Side-chain replacements in a minibinder against a DsrE family protein

The target was a DsrE family protein from the Halobacteriales, an order of salt-loving archaea. The binder was a 72-residue minibinder that faced it with two helices.

Target sequence: MSGHIDGVVVHITSPDANDWQQALRNVSNLHSDESVPVEPNLITIVVNGDATRFLQADEPDADRLSRLADSGVRILACSNSLERLGYSPDELADGVDTVDSGVAEVTRLQWHGNGYLKLP

Starting binder sequence: HLTPEQRERRKELQKILDPLKAINQVLFDEFRGLKAIAKAGGNTEPVRIAIQTVKNKIIIVQEMIDDVESQM

Predicted structure:
């Protein structure tokens, strides 16, 4: 019997500002596409590497991230990446949570039947 | 599959999109520089205003980019 969890993990790693914002736009496109009916609470964004800088509360997209989280989307920052860059979890935008290892969480989500999208 | 007309329209839109993305990168670089000044002890009112101004410009430019990309 195949898995029937219709969830998706969106994996973002690029530190380029245009790539980052394209990735967020594509998450919005996924949410609005009637041919792929995925509930917001089944969309998990995992951010690794230098891209975790965009998740800080003082970043231009902080309010956009908070609104996305309010809609039910899980937004996870890799703690190992934050530590390497010198960021504290306390500085994350509202609605952004942490996971010890982003790639481990991506792996676990796929094991539980989530589809995988590397964005942009 | 794109027609020749559709390919030409995408080329014209790309001519608009490329400068907007370049401007977006410059604005993020400016934002990063201003944040570094503020962190290094220069968190004065003019610097705080400049930071907010750049953030507002980034939002506007991103709206322009989103609009162009929605036509592609």
């Amino acid at each position: 019997m195949s898995g029937h969890i219709d969830g998706v993990v969106v994996h973002i790693t690029s530190p380029d500002a245009n790539d980052w914002q394209q990735a967020l736009r594509n998450v919005s496109n996924l949410h609005s596409d009637e041919s792929v009916p995925v509930e917001p609470n089944l969309i998990t964004i995992v951010v690794n590497g230098d891209a975790t800088r965009f998740l800080q509360a003082d970043e231009p997209d902080a309010d956009r991230l908070s609104r996305l989280a309010d809609s039910g989307v899980r937004i996870l920052a890799c703690s190992n990446s934050l530590e390497r860059l010198g960021y504290s979890p306390d500085e994350l935008a509202d609605g952004v949570d942490t996971v010890d290892s982003g790639v481990a969480e991506v792996t676990r989500l796929q094991w539980h039947g989530n589809g995988y999208l590397k964005l942009p | 599959h794109l027609t020749p007309e559709q390919r030409e329209r995408r080329k014209e839109l790309q001519k608009i999109l490329d400068p907007l993305k370049a401007i977006n990168q410059v604005l993020f670089d400016e934002f990063r520089g201003l944040k570094a000044i503020a962190k290094a002890g220069g968190n004065t009112e003019p610097v705080r205003i400049a930071i907010q101004t750049v953030k507002n410009k980034i939002i506007i430019v991103q709206e322009m980019i989103d609009d162009v990309e929605s036509q592609m």

The site on the target combined helical residues (Ala17, Asn18, Gln21, Arg25, Arg53, Phe54 and Arg64) with an acidic loop (Asp58, Glu59, Pro60 and Asp61). All structures and effects on binding described here were computed, so they are plausible estimates rather than measurements. Each mutant was made from, and compared with, the best design up to that point, called the parent.

1. Q25S + S70R replaced binder Gln25, which grazed target Asp16, Ala17 and Asn18, and binder Ser70, which brushed target Arg25. The mutant was predicted to outperform the parent as a binder, and both replacements were carried forward. Ser25 formed a hydrogen bond to target Asn18, while Arg70 made no lasting contact. The short hydroxyl side chain may have suited this spot, although neither replacement was tested alone.

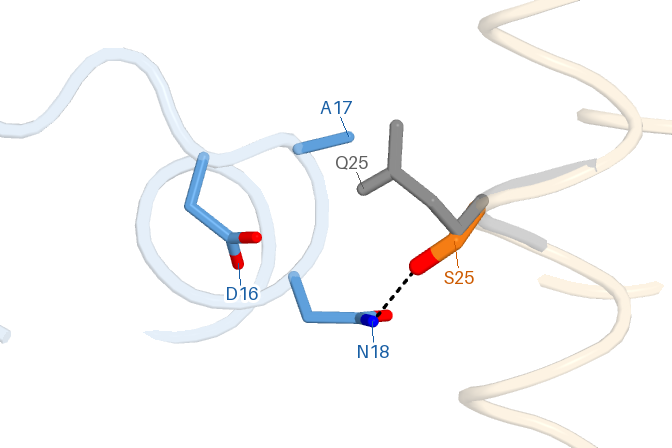
Q25S beside target Asp16, Ala17 and Asn18, with the old side chain gray, the new one orange and target residues blue. Each close-up shows one of several predicted models, with close polar atoms joined by dashes; the discussion ignores those that don't recur across predictions.

2. F28E replaced binder Phe28, which rested against target Ala17, Phe54 and Pro60. The modelled association was disfavored relative to the parent, which was retained. Glu28 kept only the Ala17 contact and sat near target Glu59, and binder Lys55 lost its hydrogen bond to the backbone of target Asp58. Lost hydrophobic packing and repulsion between carboxylates probably both contributed.

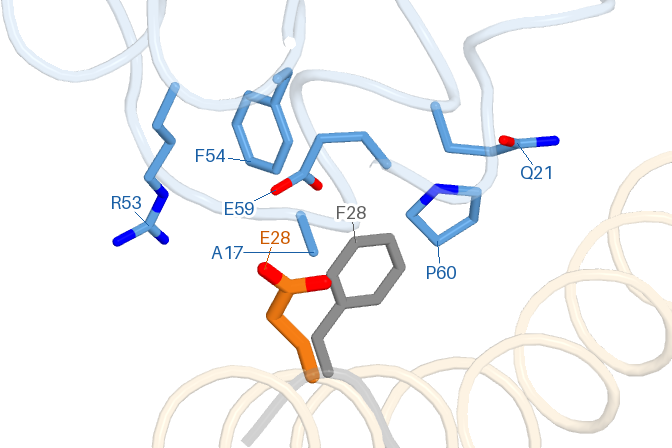
F28E among target Ala17, Phe54, Glu59 and Pro60.

3. F28Y + Q62A added a hydroxyl to the same ring and shortened binder Gln62, which lay against target Gln21 and hydrogen-bonded to it. The prediction suggested essentially unchanged binding, so the parent stayed. Tyr28 preserved the ring's packing and made its own hydrogen bond to Gln21, which Ala62 hardly reached. An aromatic substitute seemed tolerable, though the two replacements could have offset each other.

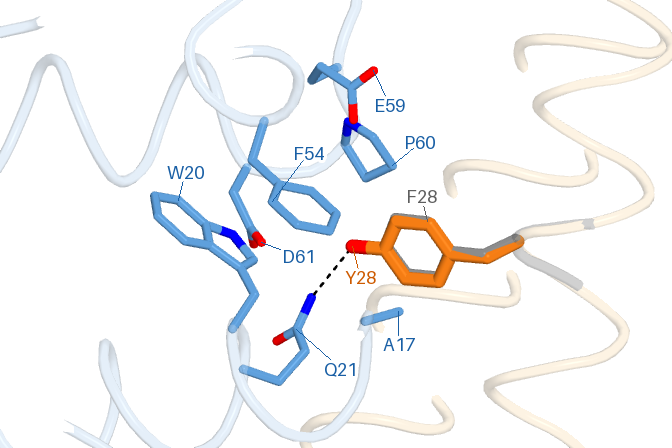
F28Y among target Ala17, Gln21, Phe54 and Pro60.

4. K21R replaced binder Lys21, which leaned on target Asn18 and made a backbone hydrogen bond to it. The computed binding call was no change, and the replacement was not kept. Arg21 preserved both contacts, while its positive charge came near target Arg25. One long, basic side chain apparently stood in for another.

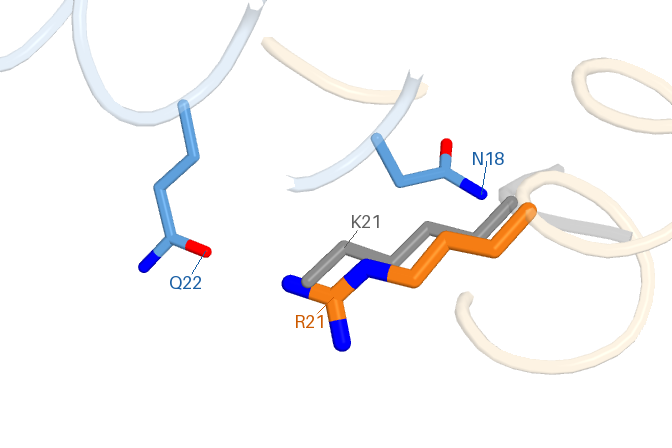
K21R beside target Asn18 and Gln22.

5. I65L exchanged binder Ile65, in only glancing contact with target Asn18, for its isomer. The parent was predicted to be by far the better binder and was retained. The mutant could not be placed reliably on the target, and isoleucine's faint contact did not explain so large an effect.

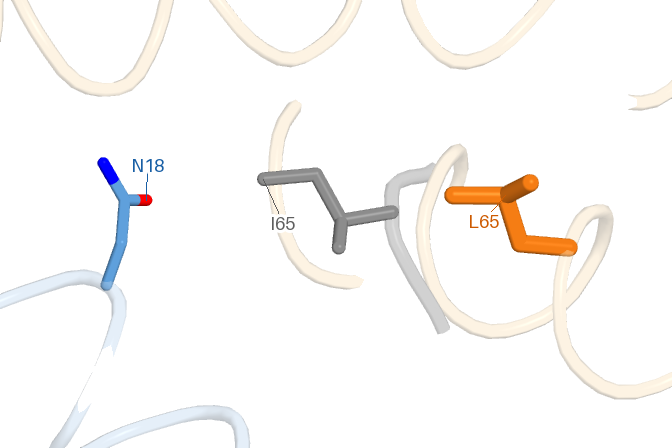
I65L near target Asn18, with the mutant laid onto the parent's pose.

6. E69D shortened binder Glu69, which formed a salt bridge with target Arg25. The predicted association was strongly disfavored relative to the parent, and the mutant was dropped. No dependable bound arrangement emerged. Aspartate carries the same charge on a side chain one carbon shorter, so it may have lacked the reach to pair with the arginine.

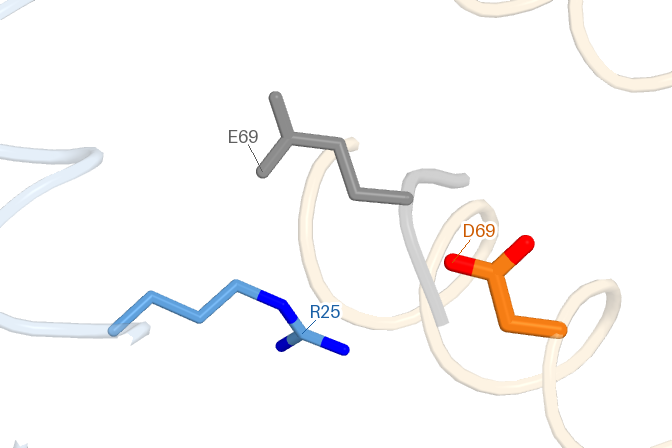
E69D near target Arg25, with the mutant superimposed on the parent's pose.

7. F31S replaced binder Phe31, which covered target Glu59 and Pro60. Modelling suggested much poorer binding, so the parent stayed. The mutant's position on the target was uncertain. Aromatic rings stack well against proline, and a small, polar serine probably could not supply that surface.

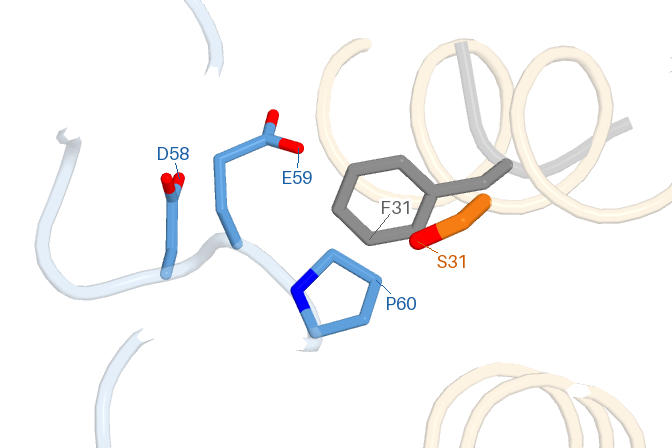
F31S beside target Asp58, Glu59 and Pro60.

8. K21L + R32K replaced binder Lys21, on target Asn18, and binder Arg32, which lay against target Arg53 despite their like charges and formed a salt bridge with target Glu59. The predicted binding call was a loss, and neither replacement was kept. Leu21 preserved the Asn18 contacts, but Lys32 lost the packing and the salt bridge while staying near Arg53. Binder Asp66 also stopped resting on target Arg25. Repulsion without compensating contacts at position 32 was a plausible cause, though Leu21 could have contributed.

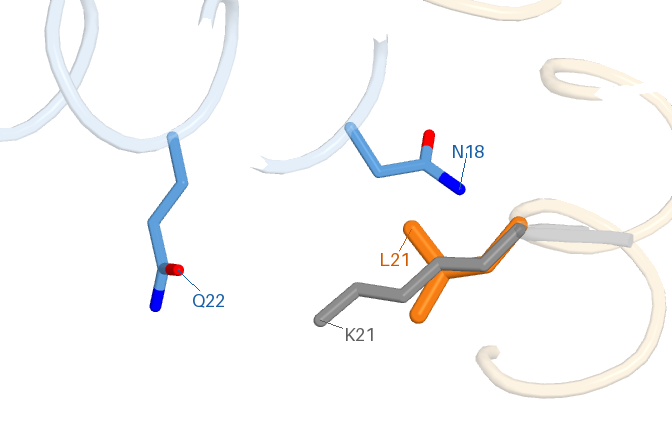
K21L beside target Asn18 and Gln22.

9. I65K put a lysine in place of binder Ile65, which skimmed target Asn18. This mutant was expected to outperform the parent and became the new parent. Lys65 hydrogen-bonded to target Gln21. Its long, flexible side chain probably delivered a polar group where neither isoleucine nor leucine had one to offer.

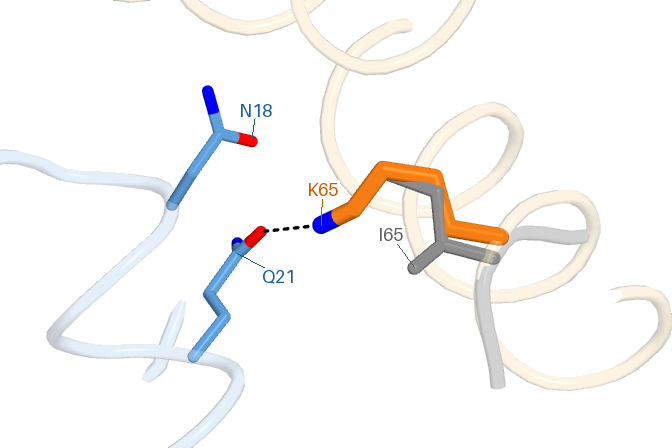
I65K beside target Asn18 and Gln21.

10. K21L + R32L replaced binder Lys21, on target Asn18, and binder Arg32, which engaged target Arg53 and Glu59. The computed association was heavily disfavored relative to the parent, which was retained. Leu21 again kept the Asn18 contacts, while Leu32 touched Arg53 but offered nothing to Glu59. Relieving the like-charge pairing apparently did not make up for the other changes, although the two leucines' effects could not be separated.

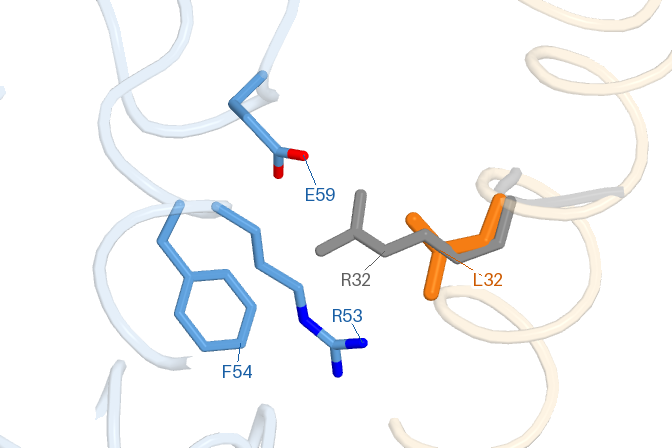
R32L beside target Arg53, Phe54 and Glu59.

11. K21H changed only binder Lys21, the neighbor of target Asn18. The calculation suggested poorer binding, and the mutant was set aside. His21 kept the Asn18 contacts. Elsewhere, binder Lys65 gained a hydrogen bond to Asn18 and binder Gln62 lost its bond to target Gln21. These shifts gave no clear explanation, though histidine lacks the length and steady positive charge shared by lysine and arginine.

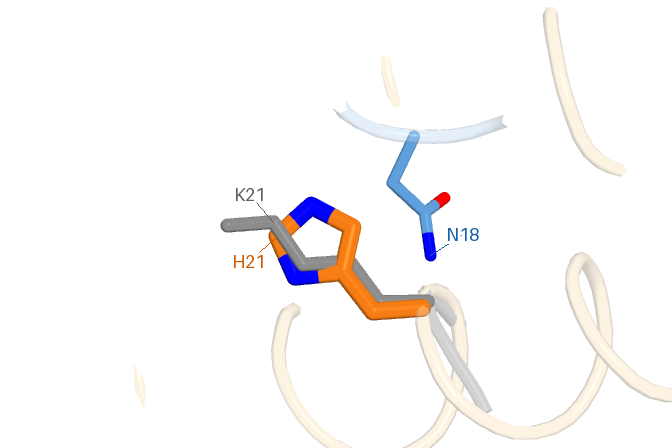
K21H beside target Asn18.

12. R32Y replaced binder Arg32, which lay against target Arg53 and paired with target Glu59. The mutant was predicted to roughly match the parent and was not carried forward. Tyr32 touched both residues and hydrogen-bonded to Glu59, which also gained a salt bridge from binder Lys35. A flat side chain with a hydrogen bond donor thus seemed sufficient, even without a charge.

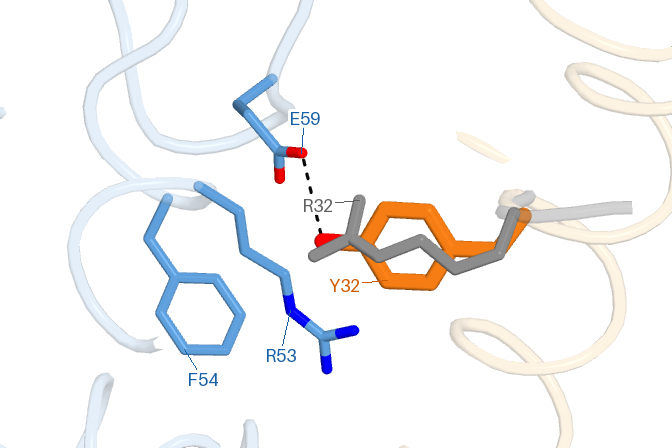
R32Y beside target Arg53, Phe54 and Glu59.

13. Q62A, this time alone, trimmed binder Gln62, which touched and hydrogen-bonded to target Gln21. The modelled association was favored over the parent's, and the replacement was carried forward. Ala62 scarcely reached Gln21, so its own contacts did not explain the gain. With binder Asn24 and Lys65 available to bond to Gln21, the glutamine may have been redundant or crowded its neighbors.

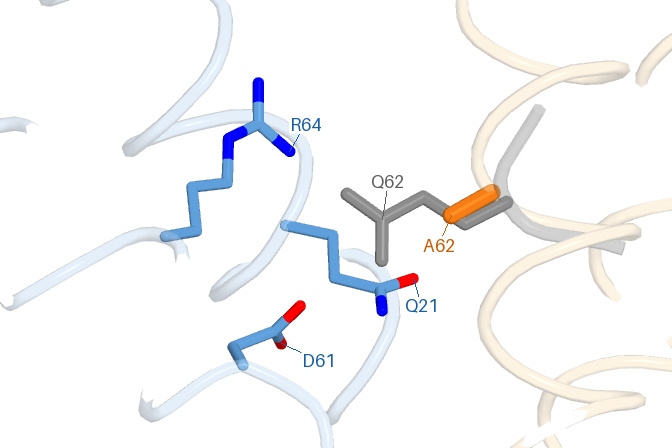
Q62A beside target Gln21, Asp61 and Arg64.

14. K57L + A62Q replaced binder Lys57, which had no persistent target contact, and binder Ala62, which grazed target Gln21. The computed binding call was a loss, so the parent stayed. Leu57 made no lasting contact either. Gln62 regained its packing and hydrogen bond with Gln21, but binder Asp66 lost a salt bridge that it made with target Arg64 in the parent. Glutamine may have interfered with that pairing, although an effect of Leu57 could not be excluded.

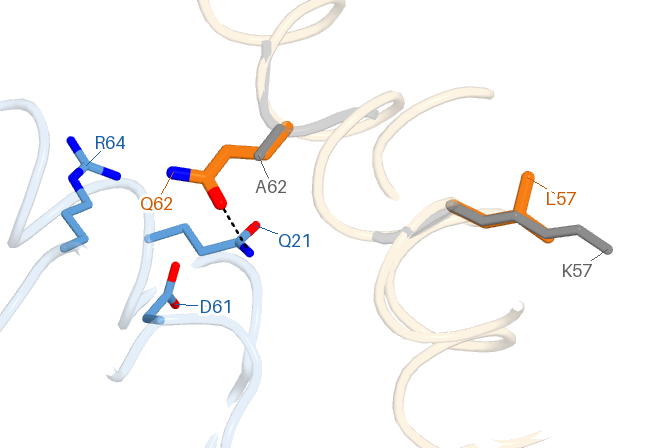
K57L + A62Q with target Gln21, Asp61 and Arg64.

15. F28I + F31H replaced binder Phe28, nestled against target Ala17, Gln21, Phe54 and Pro60, and binder Phe31, on target Glu59 and Pro60. The prediction suggested far poorer binding, and the mutant was dropped. Ile28 reached only Ala17, and His31 only Pro60. Binder Lys35 gained a salt bridge to Glu59, but binder Lys55 and Asp66 lost their links to target Asp58 and Arg64, respectively. The smaller side chains probably underfilled the central patch and loosened its surroundings.

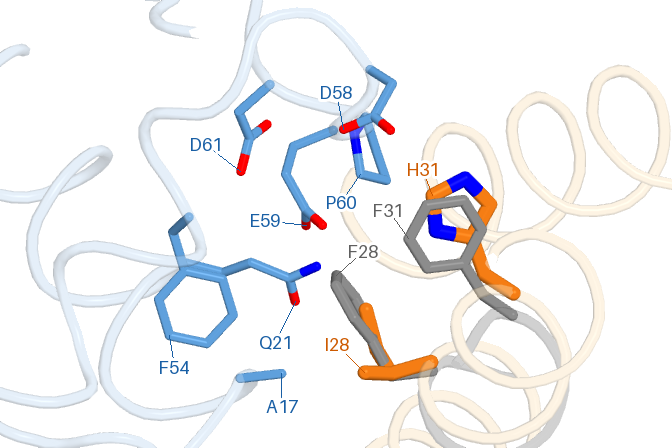
F28I + F31H among target Ala17, Gln21, Phe54, Glu59 and Pro60.

16. D66L replaced binder Asp66, which rested on target Arg25 and formed a salt bridge with target Arg64. The predicted binding call was a loss, and the parent was retained. Leu66 still touched Arg25 but could not pair with Arg64. The missing charge probably mattered more than a new hydrogen bond from binder Lys65 to target Asn18.

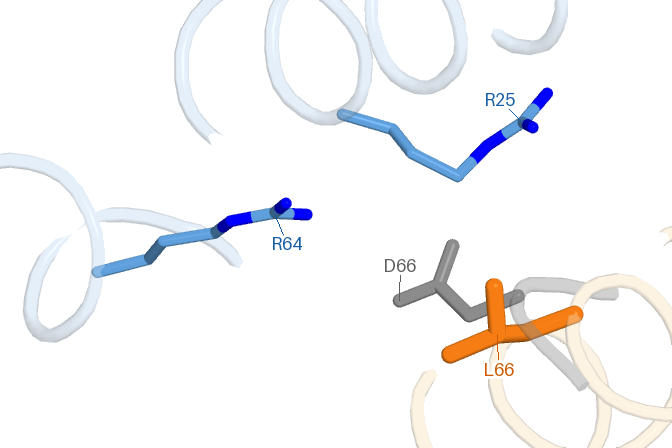
D66L beside target Arg25 and Arg64.

17. R70D reversed the charge of binder Arg70, which only brushed target Arg25. The mutant was expected to bind about as well as the parent and was not kept. Asp70 formed a salt bridge with Arg25. At the edge of an interface, such a pair may gain little over the contacts each charge already makes with water.

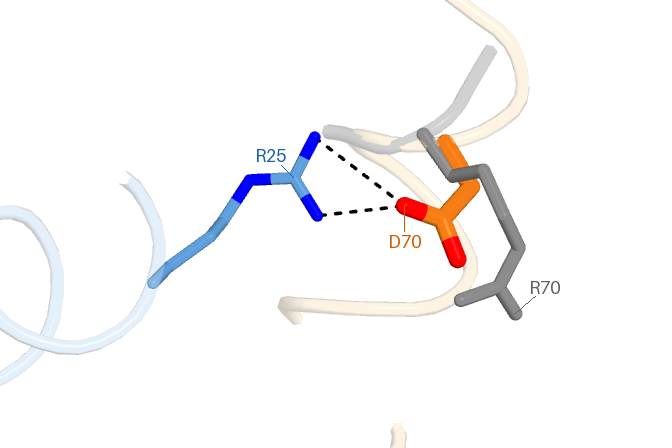
R70D beside target Arg25.

The best design overall was mutant 13, carrying Q25S + Q62A + I65K + S70R. It was predicted to bind far better than the starting design, and its interface was modelled with confidence.

Final binder sequence: HLTPEQRERRKELQKILDPLKAINSVLFDEFRGLKAIAKAGGNTEPVRIAIQTVKNKIIIVAEMKDDVERQM

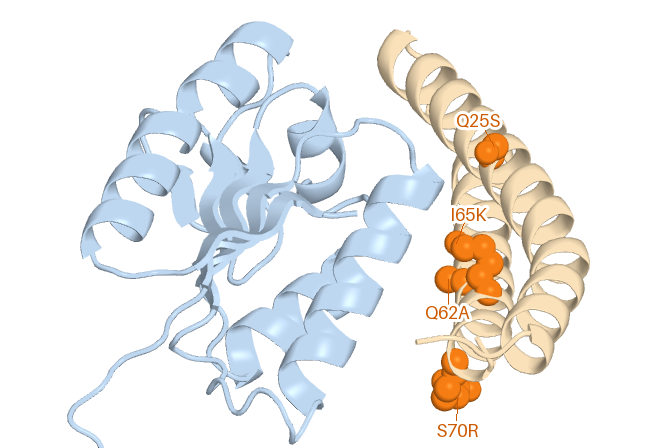
The whole final complex, with the target pale blue, the binder pale orange and side chains that differ from the start as orange spheres.

Against this target, the predictions favored large aromatic side chains at binder positions 28 and 31, covering target Ala17, Phe54 and Pro60. Binder Lys55 and Ile58 added packing against Pro60, while binder Lys35 and Lys55 held target Asp58. Beside this patch, target Asn18 and Gln21 were best served by polar partners: binder Asn24, Ser25 and Lys65, with a long, basic residue at 21 and a small alanine at 62.

Around these contacts, the predictions favored arginine or tyrosine at binder position 32, and acidic side chains facing target Arg25 and Arg64, namely aspartate at 66 and the longer glutamate at 69. Position 70 accepted either charge. They argued against shrinking the central aromatics, placing an acid at 28 near the acidic loop, or using histidine at 21 or leucine at 65 or 66. An added hydrogen bond or salt bridge did not by itself ensure better predicted binding.